Designing a nanobody against a DUF4296 domain-containing protein

The target is a DUF4296 domain-containing protein from Chitinophagaceae.

Target sequence: MRFLFLSLFFLFSCSGEVPKGVLPPKKMEAVLYDVIRADEWVDFASLQDSTFRKFSKRTALYDSVFRLHSISKDDYRKSMSFYQGRPDLLKEILGSLKAKSDTALKRLNDTTKHL

Starting nanobody, numbered sequentially along the chain: DVQLQESGGGLVQAGGSLRLSCAASGSISDFESTGWWRQAPGKEREFVARIDYFEITTLADSVKGRFTISIDSAENTLALQMNRLKPEDTAVYYCFAEDDDGYWGQGTQVTVSS

The predicted pose of the binder on its target:
Amino acid sequence: MRFLFLSLFFLFSCSGEVPKGVLPPKKMEAVLYDVIRADEWVDFASLQDSTFRKFSKRTALYDSVFRLHSISKDDYRKSMSFYQGRPDLLKEILGSLKAKSDTALKRLNDTTKHL
Amino acid sequence: DVQLQESGGGLVQAGGSLRLSCAASGSISDFESTGWWRQAPGKEREFVARIDYFEITTLADSVKGRFTISIDSAENTLALQMNRLKPEDTAVYYCFAEDDDGYWGQGTQVTVSS
Repeated sequence: MRFLFLSLFFLFSCSGEVPKGVLPPKKMEAVLYDVIRADEWVDFASLQDSTFRKFSKRTALYDSVFRLHSISKDDYRKSMSFYQGRPDLLKEILGSLKAKSDTALKRLNDTTKHL
Repeated sequence: DVQLQESGGGLVQAGGSLRLSCAASGSISDFESTGWWRQAPGKEREFVARIDYFEITTLADSVKGRFTISIDSAENTLALQMNRLKPEDTAVYYCFAEDDDGYWGQGTQVTVSS
């Protein structure tokens, strides 16, 4: 009976309780992953070529991420404001992003070895 | 070549309000961040407020609850609404914008009399 209440609590409380107009946690995670990757790409490419920023704006990459995920900048802003007020939920998203980032780095290294 | 021009400074009594504006060459909303810094006589320039590309705002503790930063898309300006002004808010206020480099305005004087 204890485990049944725990299962209902997990199903009931964890997945469906974001305000209207806020991206659900899995969608927010996917968007934030690509925003972080856009930042990392700009920083990396700028180190390789000091003229890179003349041809590619960081903000244009953010807009491309928003288009990819079919969201607006305003959707992102509202969602980030919500998650910043919910550090419990933000911590779960950031933990998942770290795991995805570590896995992606391992896959990239393997691909580079075979090329 | 980014140029920033502040306006809206002046003399106001303590408890009063002022609204500062900053116009940029090009679109104000396209910077990675924009904001306000201030420098009182004989003091170091200090941070006041910032709004990033996502329109997420950060304010210094000394102005929270009194100042609001925003982008006015219709006027293509960065704004600082300053309420409940204190003599300690007396300073030259500088608009700052950041892309690859940082850009400063010339500053606008705000004077709050007792």

Nothing here is measured: the structures are computed, and every effect on binding is a judgment drawn from how a prediction model rates the interface.

What does Y53->F do in the binder's CDR2 loop? The candidate is predicted to bind more weakly than the starting design, our baseline. Y53 lies against the target's T59, Y62, D63 and K73, with a hydrogen bond to D63 and a backbone hydrogen bond to K73. Phenylalanine keeps the ring but lacks the hydroxyl, so the D63 bond is the likely loss, though no reliable pose emerges to confirm it.

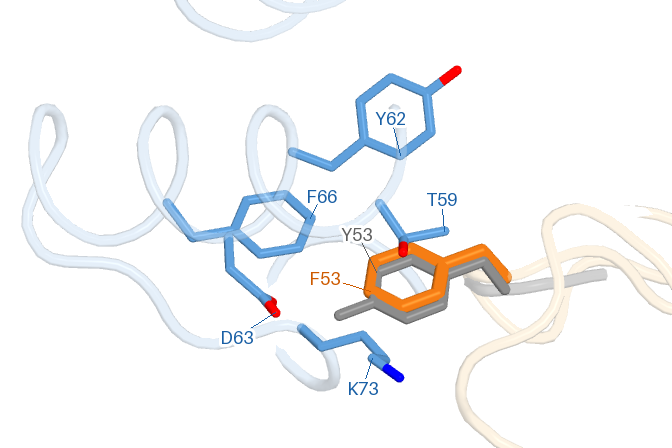
Y53->F beside target T59, Y62, D63, F66 and K73, with the old side chain in gray, the new one in orange and target residues in blue. Dashes in these pictures mark polar contacts in a single prediction; the description keeps to bonds found in a majority of the models.

How does Y53->L fare at the same position? It is far inferior to the baseline by the score. Leucine is hydrophobic but has neither the hydroxyl nor the flat ring. The model cannot place this candidate with confidence, but the larger drop suggests that the ring's fit against the target matters too.

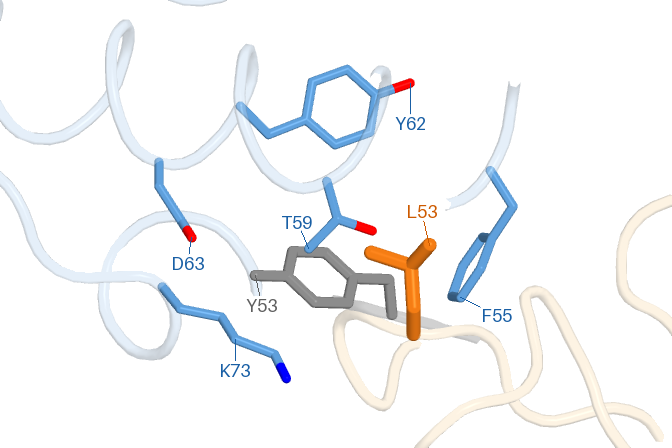
Y53->L with target F55, T59, Y62, D63 and K73.

What about E55->R, further along CDR2? This swap is predicted to destabilize the complex greatly. The binder's E55 only grazes the target's R77, and the variant has no dependable pose. Reversing the charge puts a positive side chain near the target's R77 and K73, so repulsion is a plausible cause.

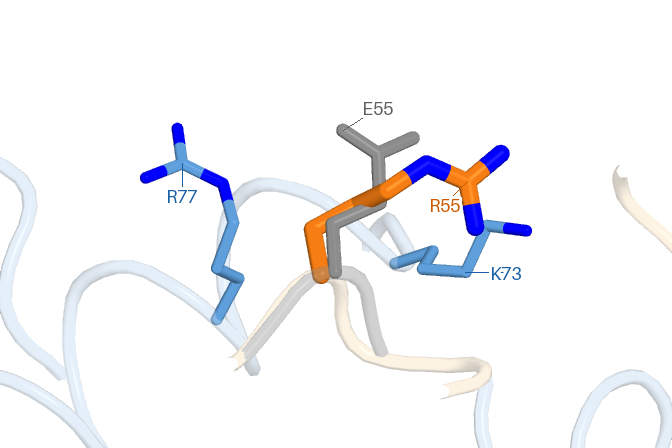
E55->R, overlaid on the earlier design's pose, with target K73 and R77.

What happens to the binder with Y53->S? The candidate is expected to be a much weaker binder. Serine has a hydroxyl, but probably holds it too close to the backbone to reach the target's D63, and it offers little surface to replace the ring. Its position on the target is uncertain.

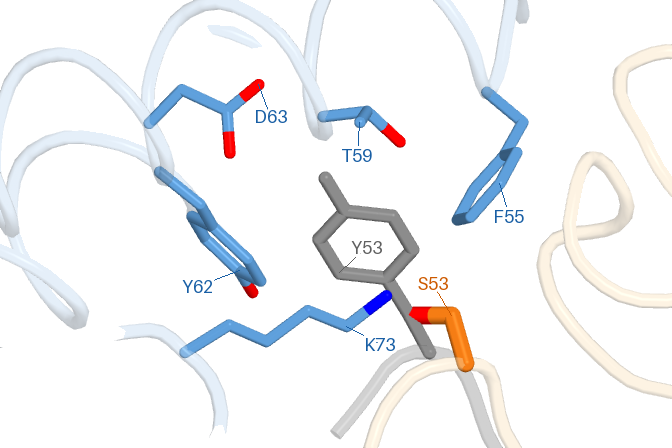
Y53->S with target F55, T59, Y62, D63 and K73.

How does the neighboring CDR2 position respond to F54->T? The swap is predicted to be harmful. The binder's F54 rests against Y62, F66 and Y76, a cluster of aromatic residues on the target's helices. A small, partly polar threonine presumably cannot cover that surface, although there is no trustworthy pose to inspect.

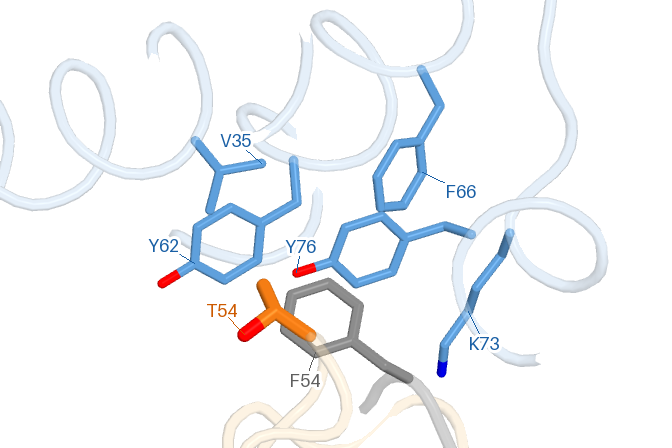
F54->T with target V35, Y62, F66, K73 and Y76.

What follows from the binder swap Y53->R? Binding is predicted to be far weaker. Arginine could in principle pair with the target's D63, but it would also bring a positive charge near K73 and replace a rigid ring with a flexible chain. No convincing pose appears, so these remain possible explanations.

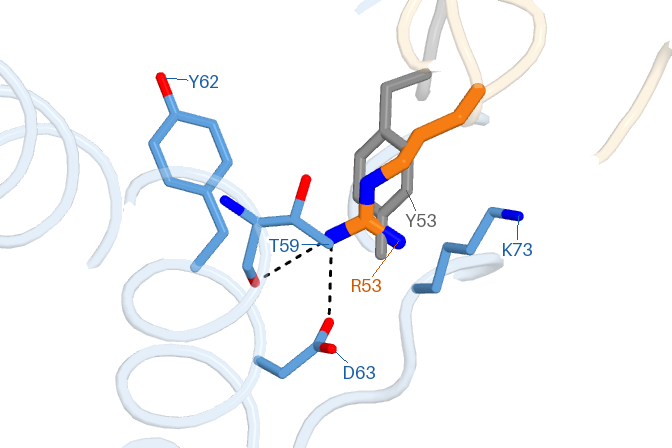
Y53->R with target T59, Y62, D63 and K73.

And E55->Q in CDR2? By the score, it is inferior to the baseline. Glutamine packs against the target's R77, which glutamate hardly touches, so added contact does not ensure a better result. Taken with the arginine swap, this suggests that negative charge is useful here: removing it costs something, and reversing it costs more.

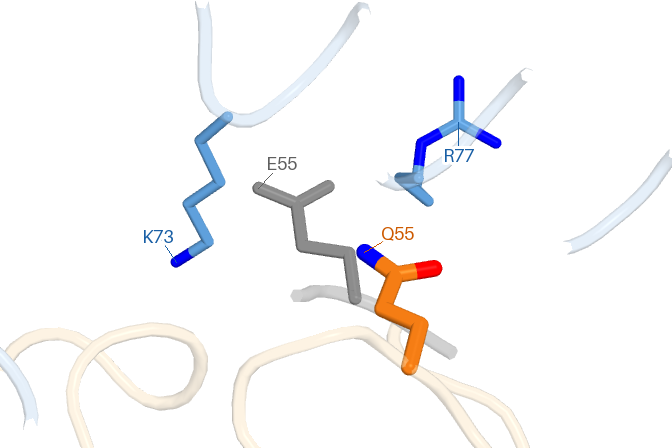
E55->Q with target K73 and R77.

Over in CDR1, what is the effect of E32->W? It is predicted to destabilize the complex. The binder's E32 forms salt bridges with the target's R53 and R58 and also leans on R58. Tryptophan can stack on arginine but cannot balance its charge, which may explain the loss. The model leaves the new pose unresolved.

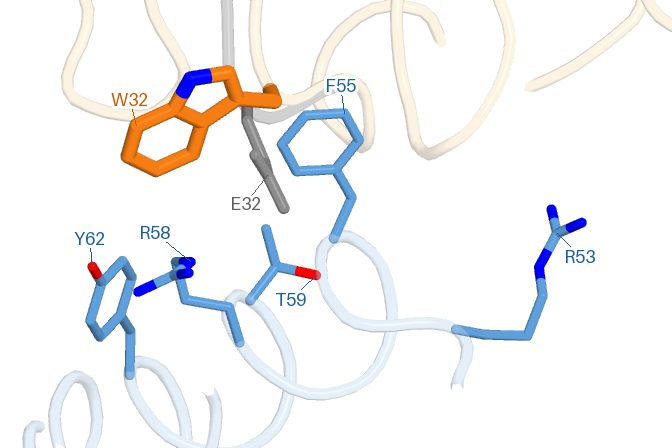
E32->W with target R53, F55, R58, T59 and Y62.

Back in CDR2, how does Y53->T compare? This candidate is expected to be a far weaker binder, and it cannot be positioned reliably. Threonine adds a methyl group to serine's frame, yet likely remains too short to span the target's T59, Y62, D63 and K73 as tyrosine does.

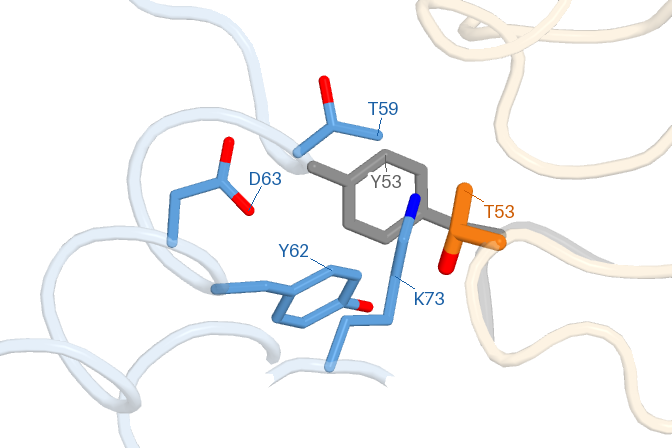
Y53->T, overlaid on the earlier design's pose, with target T59, Y62, D63 and K73.

What does D100->Y bring to CDR3? The candidate is predicted to bind more tightly and becomes the baseline. The binder's D100 touches only the target's R53, forming a salt bridge. Tyrosine keeps contact with R53, reaches the hydrophobic V42 and hydrogen-bonds to the backbone of S56 in a target loop.

The charge pairing shifts as well: the binder's E32 loses its salt bridge to the target's R53, while the binder's D101 gains one. The benefit may come from adding ring packing and a hydrogen bond while a neighbor takes over the arginine.

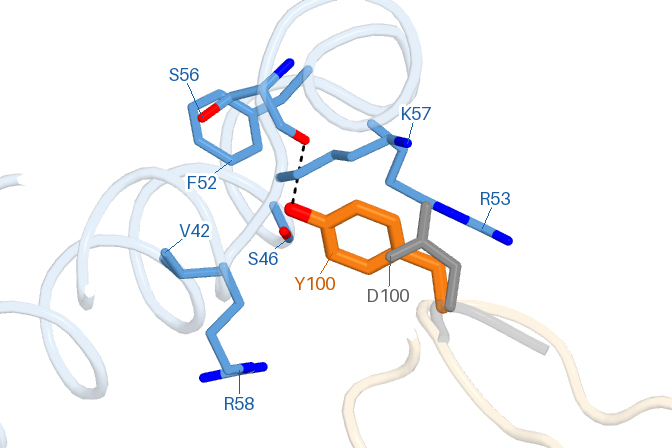
D100->Y with target V42, S46, F52, R53, S56, K57 and R58.

With Y100 in place, what does the binder make of F54->N? The swap is predicted to be very harmful. Asparagine is small and polar, and seems a poor partner for the target's Y62, F66 and Y76, where phenylalanine supplies a broad nonpolar face. The model finds no secure placement for it.

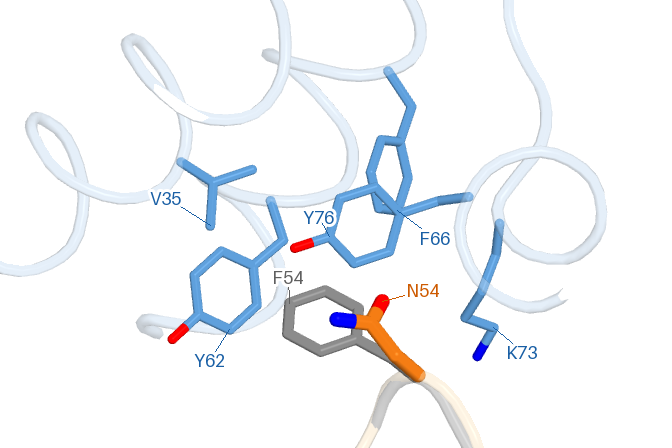
F54->N, overlaid on the earlier design's pose, with target V35, Y62, F66, K73 and Y76.

How about F54->M at that CDR2 position? It is far inferior by the score. Methionine still meets the target's F66 and Y76 and picks up K73, but loses Y62. Hydrophobic character alone appears insufficient, and the cluster probably favors the shape of an aromatic ring.

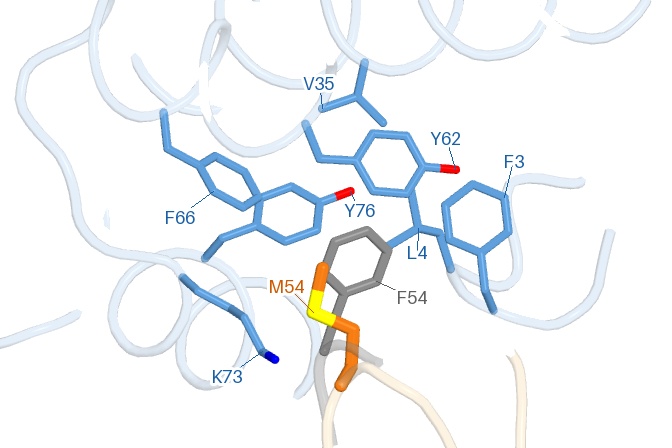
F54->M with target F3, L4, V35, Y62, F66, K73 and Y76.

Where does Y53->N leave the binder? It is predicted to bind much more weakly, with no well-defined pose. Asparagine can form hydrogen bonds, but like serine and threonine it probably lacks the length to reach the target's D63 and the surface to cover T59 and Y62.

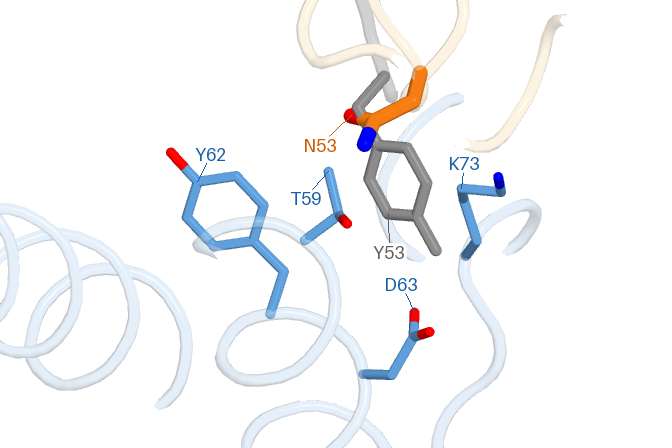
Y53->N, overlaid on the earlier design's pose, with target T59, Y62, D63 and K73.

What does Y53->F do now that the baseline carries Y100? The candidate is again expected to be a weaker binder. This time there is a pose to read: phenylalanine retains the packing on the target's T59, Y62 and K73 and the backbone hydrogen bond to K73, but loses all contact with D63. Since the two side chains differ only by a hydroxyl, this is the clearest sign that the D63 bond contributes.

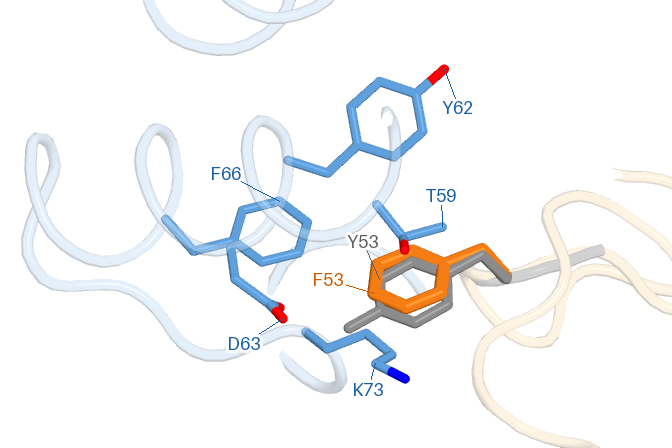
Y53->F in the Y100 design, with target T59, Y62, D63, F66 and K73.

And Y53->L on this same baseline? It is predicted to destabilize the complex severely, and the pose is once more uncertain. On both backgrounds leucine costs more than phenylalanine, which suggests that the ring and the hydroxyl each help, and that the CDR3 tyrosine cannot make up for them.

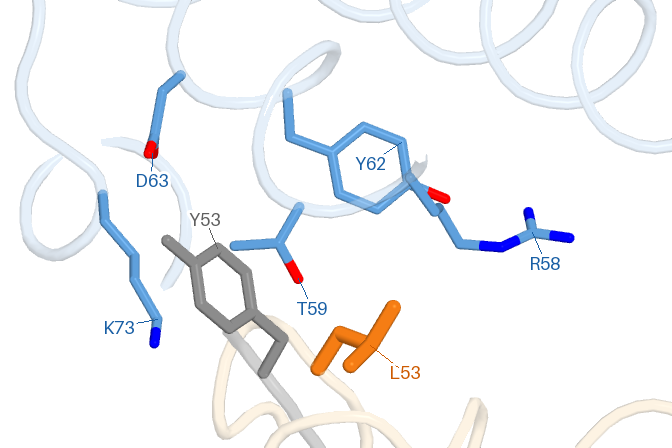
Y53->L in the Y100 design, with target R58, T59, Y62, D63 and K73.

What comes of F31->L in CDR1? The swap is predicted to be helpful, and it joins Y100 in the baseline. Both phenylalanine and leucine merely brush the target's T59, so their own contacts do not explain the gain. Next door, however, the binder's D30 gains a backbone hydrogen bond to T59. The smaller side chain may let the loop settle into a better position.

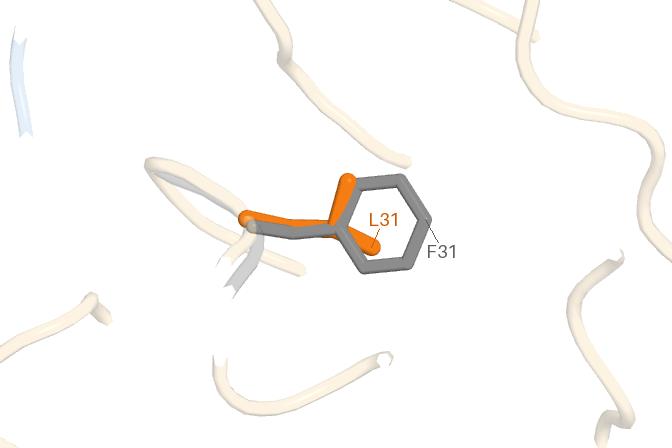
F31->L, with no target residue near enough to be drawn.

How does CDR3 take D99->Y? The candidate is expected to be a much weaker binder. The binder's D99 has only a glancing contact with the target's K57, and tyrosine makes no consistent contact at all. Elsewhere, Y100 loses its packing on the target's V42 and its bond to the S56 backbone, and D30 loses its bond to T59. The binder's I56 gains contact with the target's R77, evidently too little to compensate. The bulky ring, or the missing charge, may shift how the loops sit.

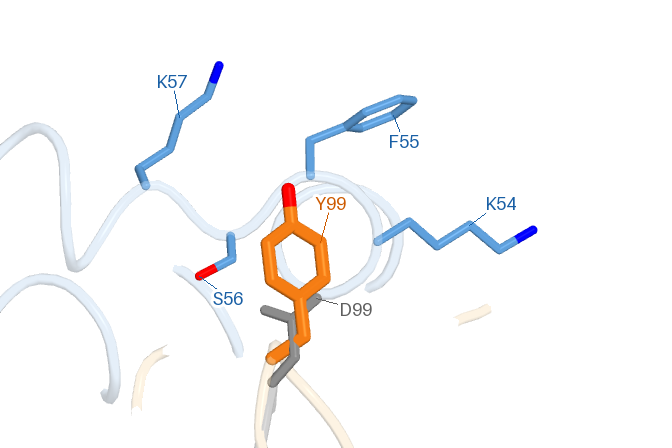
D99->Y with target K54, F55, S56 and K57.

What is the result of F54->E in CDR2? The score rates it far inferior to the baseline, and no firm pose is found. The target's K73 is nearby, but glutamate would have to put its charge among the rings of Y62, F66 and Y76. Giving up aromatic packing while shielding a charge from water is likely to be costly.

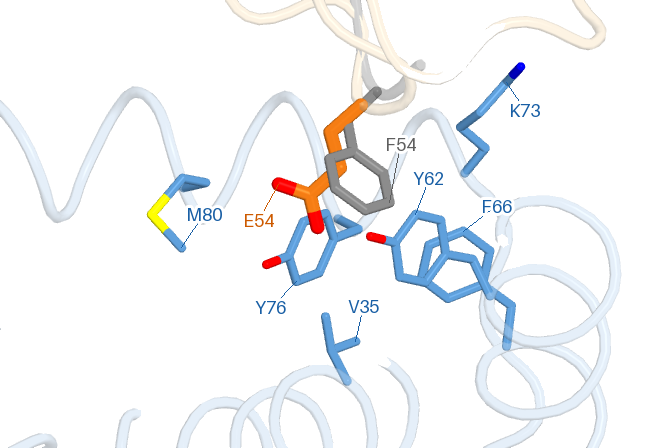
F54->E, overlaid on the earlier design's pose, with target V35, Y62, F66, K73, Y76 and M80.

What if Y100->D restores the original CDR3 residue while L31 stays? Binding is predicted to be far weaker. In this baseline, Y100 packs against the target's V42, R53 and K57 and bonds to the S56 backbone, whereas aspartate contacts only R53, through packing and a salt bridge. The binder also loses the salt bridge from D101 to R53 and the bond from D30 to T59. That hints that the CDR1 gain depends on the tyrosine in CDR3.

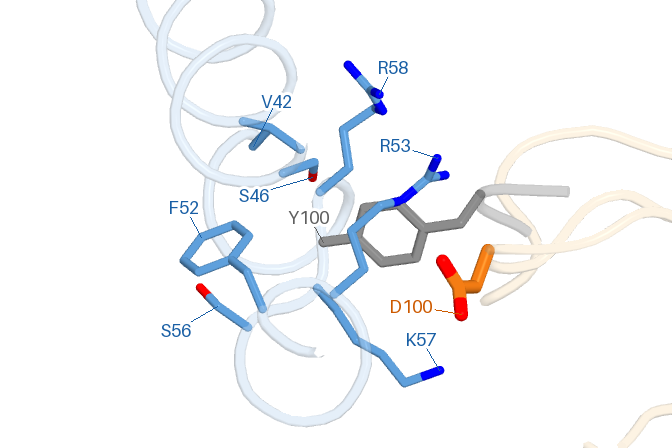
Y100->D with target V42, S46, F52, R53, S56, K57 and R58.

The best design overall carries F31->L/D100->Y. It is far superior to the starting nanobody by the score, though its predicted interface is only moderately confident.

Final sequence: DVQLQESGGGLVQAGGSLRLSCAASGSISDLESTGWWRQAPGKEREFVARIDYFEITTLADSVKGRFTISIDSAENTLALQMNRLKPEDTAVYYCFAEDYDGYWGQGTQVTVSS

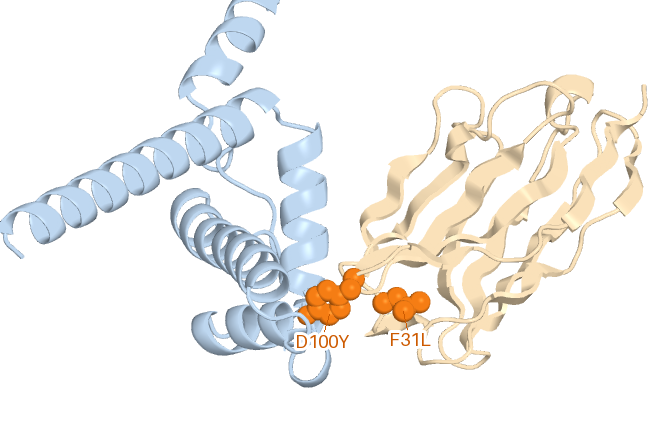
The whole final complex, with the target in pale blue, the binder in pale orange and the side chains that differ from the start as orange spheres.

So what does this target want from a binder? The predictions favor two aromatic anchors in CDR2. Position 53 calls for tyrosine, with its ring against the target's T59, Y62 and K73 and its hydroxyl bonded to D63. Position 54 calls for phenylalanine against the target's Y62, F66 and Y76. Beside them, the binder's I56 adds hydrophobic contact with the target's M80, though no swap tests it.

In CDR3, the predictions favor tyrosine at 100, covering the target's V42, R53 and K57 and bonding to the S56 backbone. Acidic binder residues suit the surrounding positive charges: E32 pairs with the target's R58 and D101 with R53, while E55 and D99 lie near R77 and K57. Leucine is preferred to phenylalanine at 31, perhaps because it lets the binder's D30 bond to the target's T59.

The predictions argue against small, aliphatic or charged replacements for the two CDR2 rings, against removing or reversing the charge at 55, and against bulky aromatics at 32 or 99. Even binder residues that scarcely touch the target deserve care, since swaps at 31, 55 and 99 all change the predicted binding.